Student: The target's only tryptophan sits on a strand in this site, with a helix and a histidine-bearing loop also on offer. The target is an Arm DNA-binding domain-containing protein from Sinorhizobium, possibly just one domain of it, and the binder is an antibody Fv.

Target: MPINKLSDKQVRGIKKPGNHADGGNLYLRVRENGSKSFIVKATIDKNQREWTIGSYGSEEHQFSLAEARKRRDEIMAHLG

Starting binder: VH: EVQLVQSGAEVKKPGESLKISCKGSGYTFTDHDMHWVRQAPGQRLEWMGSINTEIGQLAYNQKFKDRFVFSLDTSVSTAYLQISSLKAEDTAVYYCARDLHTSFAYWGQGTTVTVSS VL: DIQMTQSPSSVSASVGDRVTITCSASQGSSSWFNWYQQKPGKAPKLLIYHASNLQSGVPSRFSGSGSGTDFTLTISSLQPEDFATYYCQYIILMRATFGGGTKLEIK

Modelled complex:
């Protein structure tokens, strides 16, 4: 069960649209317009659920990879 | 500029229905969840629920699971709150608020709904 | 569901006073905790996000602190425009809870 698979360089540089797994239910979502966000995906009672942590970046209200990982851990603890 | 613009005030009679709109601009609408918040006259803020604007996933405050329906039209960047079978107790200001990374930095101006016979 | 207890429900204070408002959550992390100001007839305004971050455009006399389940909003030197109602909020997993509010009045 590998966790923390992405690097800061990868998060900054990935341009391919889609969900890029960091492990531990954390994904970097890259959209067609190039926007990047961190999401958590989990299966709850056989239903897949998804929650957005926030946008990747260093500006006000944005999240670094490290901050997103902290949020992921809190979400997963809340769910467990 | 991020803006949320809500539809205008409504005066209704009990038993009628209404649909409040909240149009988002200045950002990618599907990137951020939308929340609905009610405030009856002189009362506290009351969270009603939210909708994921990308996939339509819903979360309702249990108090508002009946008669209150959230929906979207992403082609016009608009969230909707529909209230059916209006009651006098539905008299309130209804706000939409954009979830900015687990905080509501952006709010609509509010829609005043008055239900009276 | 998270329950929020906000206190006091009202406070009378003078311009220049230091005012402290508290919230306790049934579960908590500073990552999910926010403070809002609301004036009559207006939408709420975000003051503090994630317990301690000052929202852009908010005066530095506002500050937030807290950990675990206990959180505090402080106004270091009350100004006339600060007379309003203040709300704490906890939000996780698309779900939010507001505190009951604190009405801050002159005197």
């Amino acid at each position: 069960m590998p966790i923390n698979k992405l690097s800061d360089k990868q998060v900054r540089g990935i341009k391919k649209p889609g969900n890029h797994a960091d492990g531990g239910n954390l994904y970097l979502r890259v959209r067609e317009n190039g926007s990047k966000s961190f999401i958590v995906k989990a299966t709850i009672d056989k239903n897949q659920r998804e929650w957005t942590i926030g946008s990747y970046g260093s500006e006000e209200h944005q999240f670094s990879l490290a901050e997103a990982r902290k949020r992921r851990d809190e979400i997963m603890a809340h769910l467990g | 500029e991020v803006q949320l613009v809500q539809s205008g005030a409504e005066v209704k009679k009990p038993g009628e229905s209404l649909k409040i709109s909240c149009k988002g601009s200045g950002y990618t609408f599907t990137d951020h969840d939308m929340h609905w918040v009610r405030q009856a006259p002189g009362q506290r803020l009351e969270w009603m629920g939210s909708i994921n604007t990308e996939i339509g996933q819903l979360a309702y405050n249990q108090k508002f699971k009946d008669r209150f329906v959230f929906s979207l039209d992403t082609s016009v960047s608009t969230a909707y709150l529909q209230i059916s079978s209006l009651k006098a107790e539905d008299t309130a200001v209804y706000y939409c608020a954009r979830d900015l990374h687990t905080s509501f930095a952006y709010w609509g101006q509010g829609t005043t709904v008055t239900v009276s016979s | 569901d998270i329950q929020m207890t906000q206190s006091p429900s009202s406070v009378s204070a003078s311009v220049g006073d230091r005012v402290t408002i508290t919230c306790s959550a049934s579960q908590g992390s500073s990552s999910w905790f926010n403070w809002y100001q609301q004036k009559p007839g207006k939408a709420p305004k975000l003051l503090i996000y994630h317990a301690s971050n000052l929202q852009s455009g908010v005066p530095s006399r506002f500050s937030g602190s807290g950990s675990g389940t206990d959180f505090t909003l402080t106004i270091s030197s009350l100004q006339p425009e600060d007379f309003a109602t203040y709300y704490c909020q906890y939000i996780i997993l698309m779900r939010a809870t507001f505190g009951g509010g604190t009405k801050l009045e002159i005197k």

Tutor: Every structure and effect here is computed from a model of the interface, and none is measured. Binder residues carry HC or LC, for heavy or light chain, and are numbered sequentially along each chain. Unprefixed residues are the target's. Each candidate faces the incumbent, the best design so far.

Student: Does HC L100Y, in CDR-H3, weaken the interaction with the target?

Tutor: Yes, the predicted interaction weakens, so the starting design stays. Leucine and tyrosine both rest against H61 in the target's loop, and the contacts don't explain the drop.

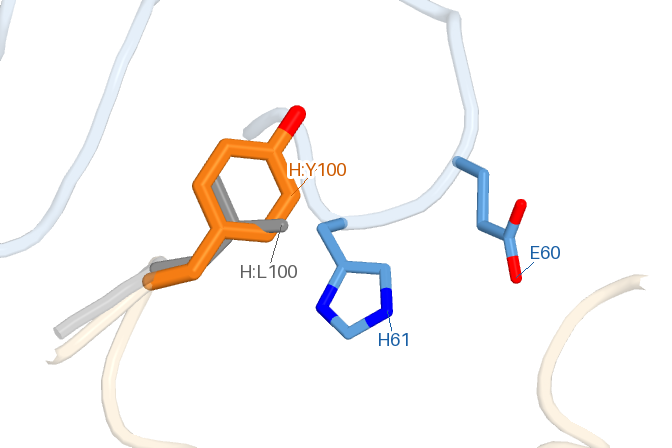
HC L100Y near E60 and H61, with the old side chain gray, the new one orange and target residues blue. The close-ups each come from a single predicted structure, whose polar contacts are dashed; the text follows the consensus of the predictions, so the two can differ.

Student: Is binding impaired by HC L100Y together with HC T102G?

Tutor: No, predicted binding is preserved, though that doesn't displace the incumbent. Glycine gives up threonine's hydrogen bond to R71, while the LC gains contacts with F63, I75 and H78. That shift may offset the tyrosine's cost.

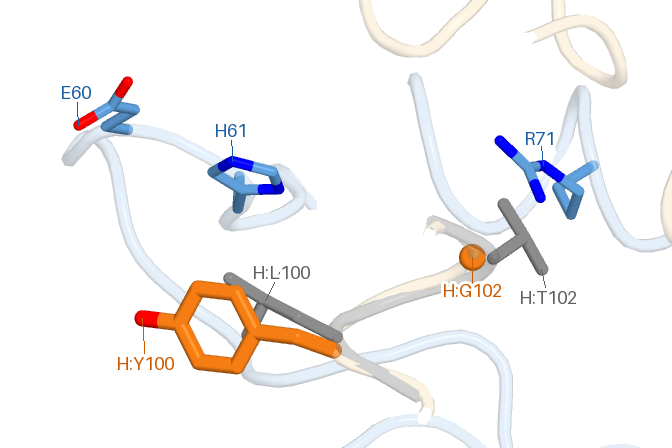
HC L100Y and HC T102G with E60, H61 and R71.

Student: Are HC H101N and LC M94Q likely to make the binder stickier?

Tutor: Yes, likely stickier, and this candidate becomes the incumbent. In CDR-H3, the smaller asparagine keeps histidine's hydrogen bonds to the backbone of S55 and H61. In CDR-L3, glutamine largely gives up methionine's contact with W51, while neighbouring LC L93 gains a backbone hydrogen bond to that tryptophan. Either edit could be responsible.

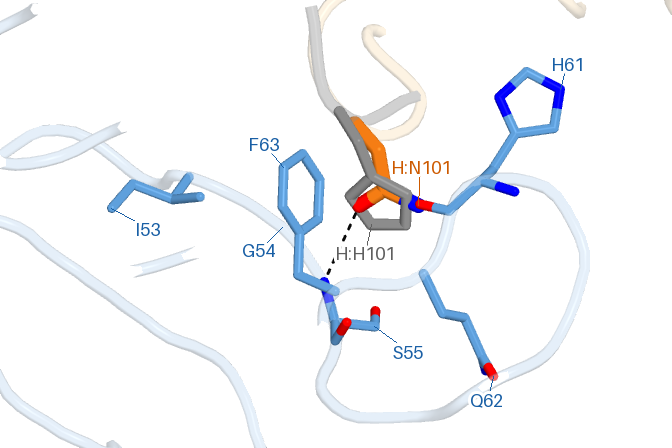
HC H101N with I53, G54, S55, H61, Q62 and F63.

Student: What is your verdict on LC S56H with LC L93Y: help, hindrance or neither?

Tutor: A predicted hindrance, so both are dropped. In CDR-L2, histidine loses serine's backbone hydrogen bond to E60. LC L93 nestles among W51 and the helix residues I75, H78 and L79, and tyrosine keeps all but L79. The ring may suit that largely hydrophobic patch less well, but the edits aren't separated.

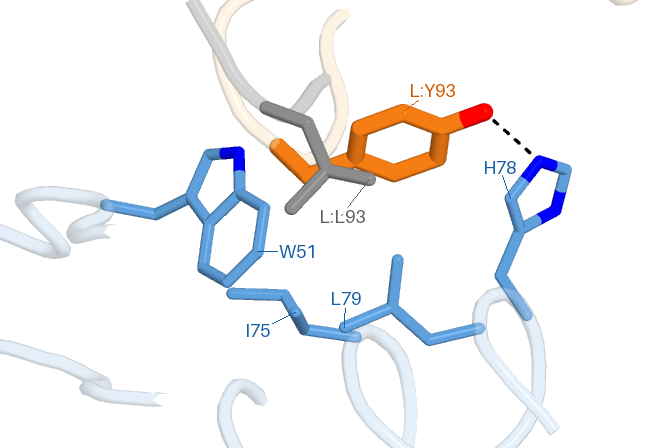
LC L93Y with W51, I75, H78 and L79.

Student: Does LC L93H weaken the interaction?

Tutor: No, the modelled interaction is essentially unaffected, and the incumbent stays. Histidine still meets W51, I75 and H78, but loses L79 and the backbone hydrogen bond to W51. Those two contacts appear dispensable here.

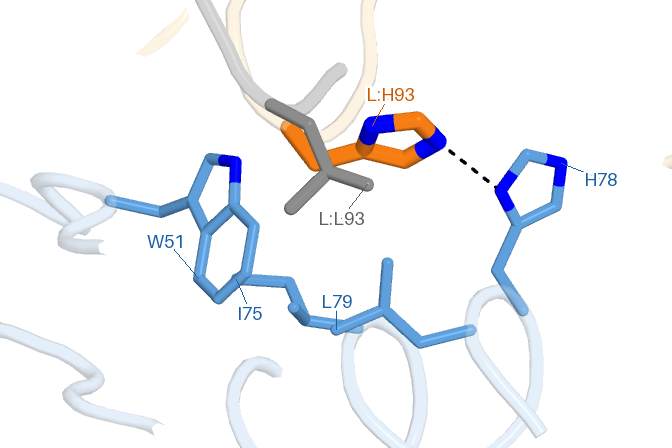
LC L93H with W51, I75, H78 and L79.

Student: Is binding impaired by HC L58I plus LC L93W?

Tutor: Yes, predicted binding is badly impaired, and neither is kept. HC position 58, in CDR-H2, only grazes R49 with either side chain. Tryptophan holds W51, H78 and L79 but loses I75. Since histidine is tolerated and both larger rings appear in losing candidates, I suspect a size limit, though each has a partner edit.

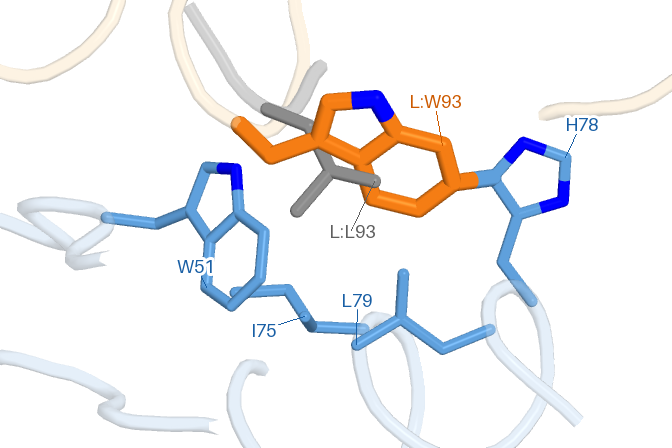
LC L93W with W51, I75, H78 and L79.

Student: Are HC D31W and HC Q57N likely to make it stickier?

Tutor: No, likely less sticky, so the incumbent holds. In CDR-H1, tryptophan spreads over R31, N33 and S35 but forfeits aspartate's salt bridge to R31. In CDR-H2, asparagine, one carbon shorter than glutamine, loses both the contact with R49 and the hydrogen bond to the E50 backbone. Extra surface apparently doesn't repay those losses.

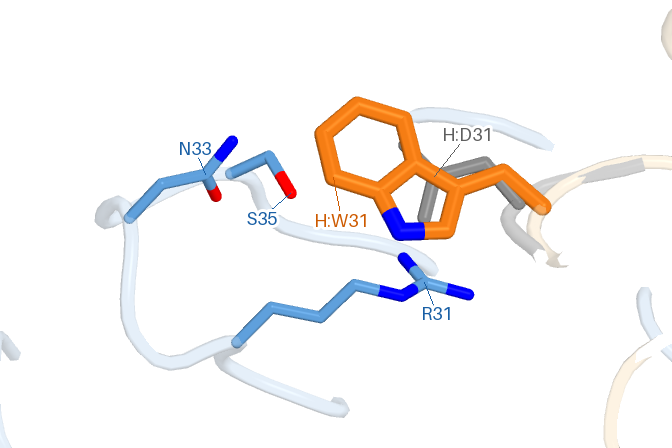
HC D31W with R31, N33 and S35.

Student: How do you judge LC S56G?

Tutor: Neither help nor hindrance in the prediction, and it isn't adopted. The backbone hydrogen bond to E60 disappears at little apparent cost. That points suspicion toward the tyrosine in the earlier LC S56H and LC L93Y candidate.

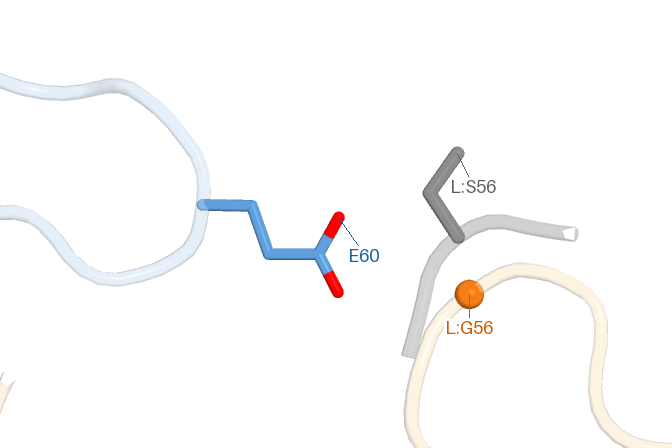
LC S56G with E60.

Student: Do HC Q57N and HC L100I weaken the interaction?

Tutor: Yes, the computed interaction weakens, and both are discarded. Asparagine again falls short of R49 and E50. Isoleucine still touches H61, but next door HC N101 loses G54 and its hydrogen bond to the S55 backbone. Either region could account for the decline.

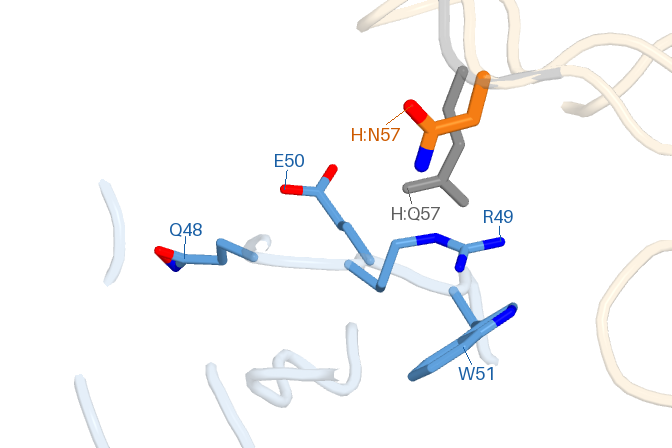
HC Q57N with Q48, R49, E50 and W51.

Student: Is binding impaired by LC S56R with LC I91L?

Tutor: Not at all; predicted binding is enhanced, giving a new incumbent. Arginine lies along E60 and forms a salt bridge in place of serine's backbone hydrogen bond. LC position 91, in CDR-L3, goes from brushing R71 to having no stable contact. The charge pair is the plausible explanation, although it isn't tested alone.

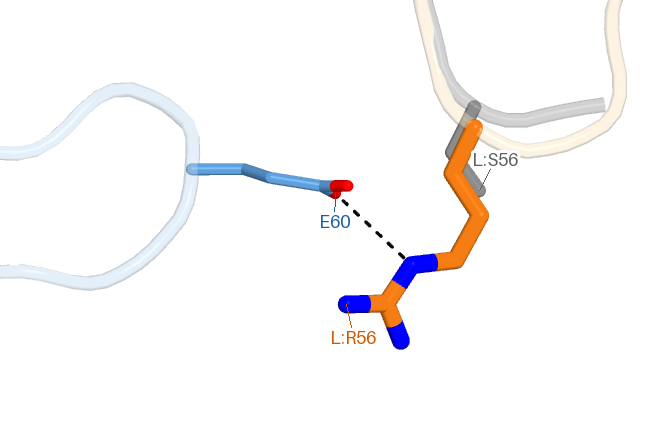
LC S56R with E60.

Student: Would HC L100S and HC T102L make it stickier?

Tutor: No, likely less sticky, so neither goes forward. The new leucine gains contact with R71, but serine mostly lets go of H61. Between them, HC N101 loses its hydrogen bonds to the backbone of both S55 and H61. Its neighbours may help hold it in position.

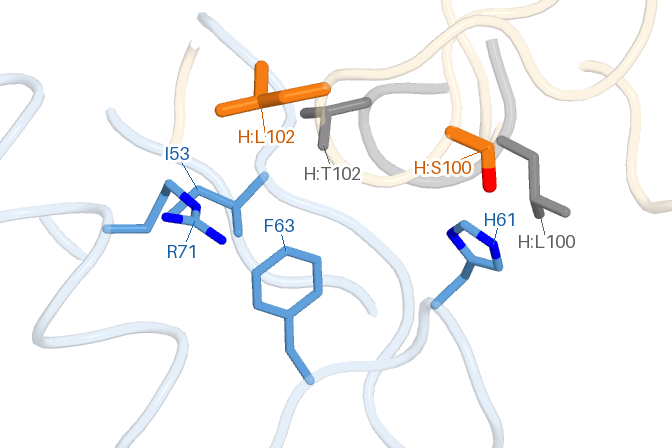
HC T102L and HC L100S with I53, H61, F63 and R71.

Student: What is your verdict on HC L100Y in the current incumbent?

Tutor: A predicted help, and it is carried forward. The residue touches H61 as before, but now HC N101 settles against S55 while leaving F63, and HC T102 hydrogen-bonds to the I53 backbone. The same edit is unfavorable in the starting design, so its value depends on the edits adopted since, perhaps the adjacent asparagine.

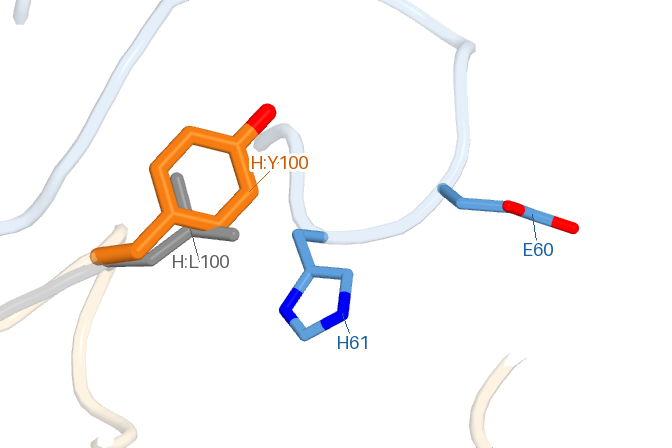
HC L100Y with E60 and H61.

Student: Do LC S31A and LC Y49R weaken the interaction?

Tutor: Yes, the predicted interaction weakens sharply, and the incumbent stands. In CDR-L1, alanine loses serine's contact with R71. The framework residue LC Y49 leans on H61 and hydrogen-bonds to its backbone, whereas arginine makes no lasting contact. HC N101 also loses its bond to the S55 backbone, so the disturbance seems to reach across both chains.

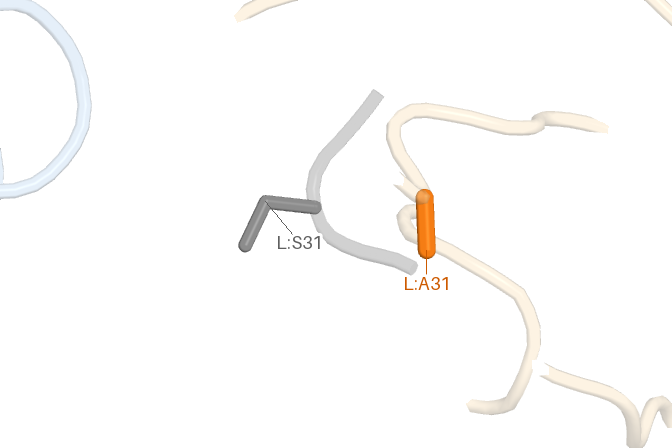
LC S31A, with the old binder laid onto the new pose and no target residue close enough to draw.

Student: Is binding impaired by HC T28N with LC Y49F?

Tutor: No, it's preserved in the model, with no change of incumbent. In CDR-H1, asparagine loses threonine's hydrogen bond to N33. Phenylalanine cannot bond to the H61 backbone, but its ring lies against E60 and H61. Set beside the arginine candidate, this suggests the ring matters more than the hydroxyl.

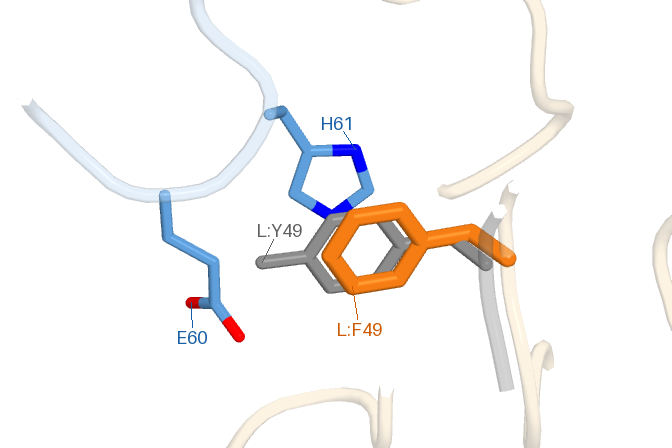
LC Y49F with E60 and H61.

Student: Are HC Q57E and HC Y100F likely to make it stickier?

Tutor: No, likely much less sticky, and both are dropped. Glutamate gains a salt bridge to R49 but loses the hydrogen bond to the E50 backbone. Unlike glutamine it has no amide hydrogen to donate, and it brings negative charge near E50. Phenylalanine keeps H61, though HC N101 eases off S55. The blame can't be divided, but a new salt bridge is no guarantee of a gain.

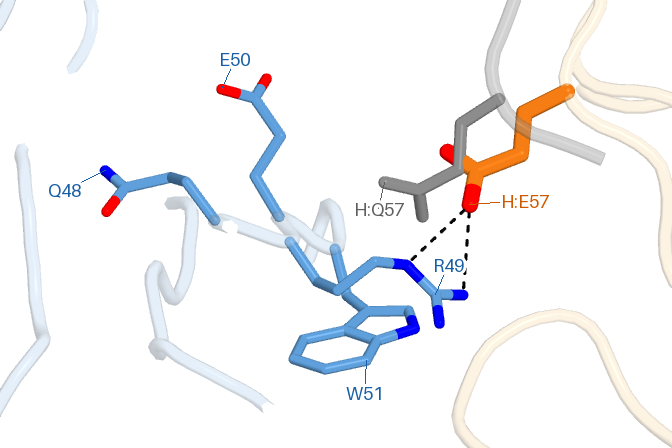
HC Q57E with Q48, R49, E50 and W51.

Student: Help, hindrance or neither for HC E54I with HC I55N?

Tutor: A large predicted hindrance, so the incumbent remains. In CDR-H2, HC E54 forms salt bridges with both R29 and R31, which isoleucine cannot do. Asparagine also gives up the contact HC I55 makes with E50. Removing a negative charge from beside E50 might sound useful, but these losses probably outweigh it.

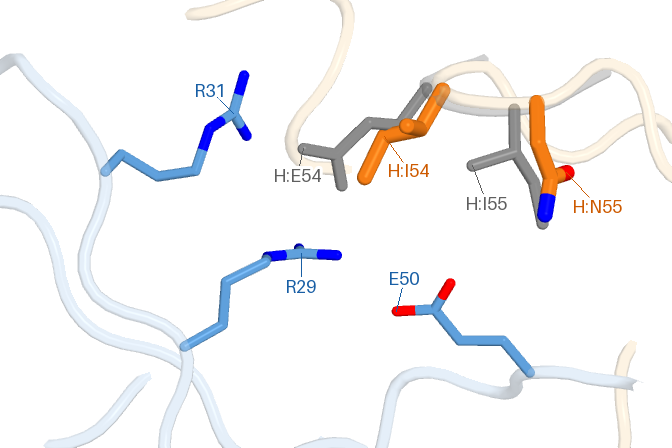
HC E54I and HC I55N with R29, R31 and E50.

Student: Do HC T102H and HC A105D weaken the interaction?

Tutor: Yes, the predicted interaction weakens, and neither is kept. Histidine retains the hydrogen bond to the I53 backbone and adds contact with that residue. Aspartate, later in CDR-H3, loses alanine's faint touch on H61, and LC S29 cedes its hydrogen bond with E74 to LC S30. These small changes offer no clear explanation.

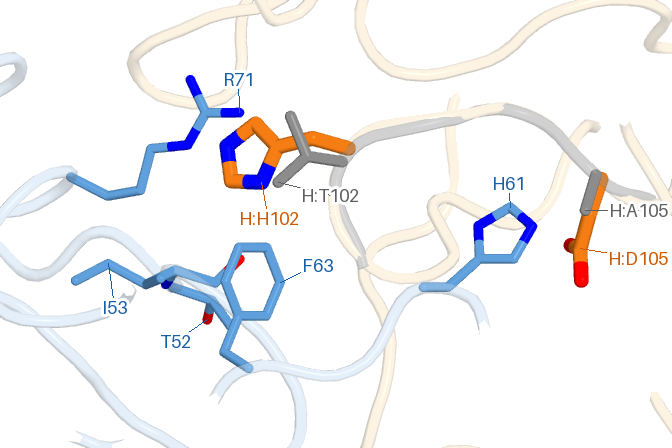
HC T102H and HC A105D with T52, I53, H61, F63 and R71.

Student: Which design comes out best overall?

Tutor: The one carrying HC L100Y, HC H101N, LC S56R, LC I91L and LC M94Q. It is predicted to bind far better than the start, with a confidently modelled interface.

Final binder: VH: EVQLVQSGAEVKKPGESLKISCKGSGYTFTDHDMHWVRQAPGQRLEWMGSINTEIGQLAYNQKFKDRFVFSLDTSVSTAYLQISSLKAEDTAVYYCARDYNTSFAYWGQGTTVTVSS VL: DIQMTQSPSSVSASVGDRVTITCSASQGSSSWFNWYQQKPGKAPKLLIYHASNLQRGVPSRFSGSGSGTDFTLTISSLQPEDFATYYCQYLILQRATFGGGTKLEIK

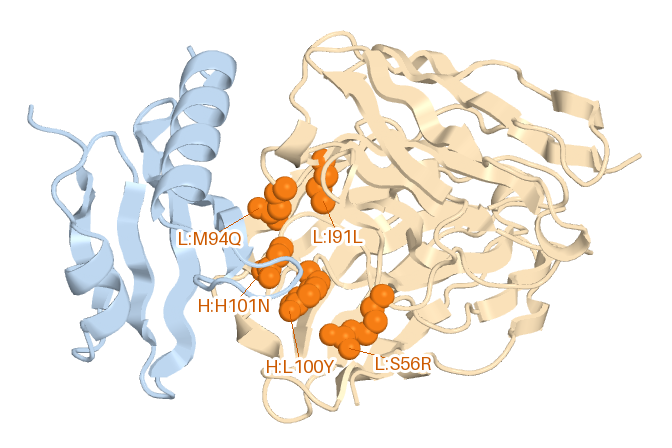
The final complex, with the target pale blue, the binder pale orange and side chains that differ from the start as orange spheres.

Student: So what does this target want from a binder?

Tutor: Around H61, the predictions favor a compact hydrogen-bonding side chain, HC N101, reaching the backbone of S55 and H61. They favor aromatic rings against H61 at LC position 49 and, in this background, tyrosine at HC position 100. A positive LC R56 suits E60.

Along the strands, they favor acidic HC D31 and HC E54 facing R31 and R29, HC I55 against E50, and the long, neutral HC Q57 bonding to the E50 backbone. Between W51 and the helix, they favor a medium-sized leucine or histidine at LC position 93, while LC S29, LC S31, LC W32 and LC I92 cover the helix itself.

The predictions argue against larger rings at LC position 93, shortening or charging HC Q57, removing the acids that face the arginines, and disturbing the backbone bonds of HC N101. Most of that evidence comes from paired edits, so it is firmer about combinations than about any single residue.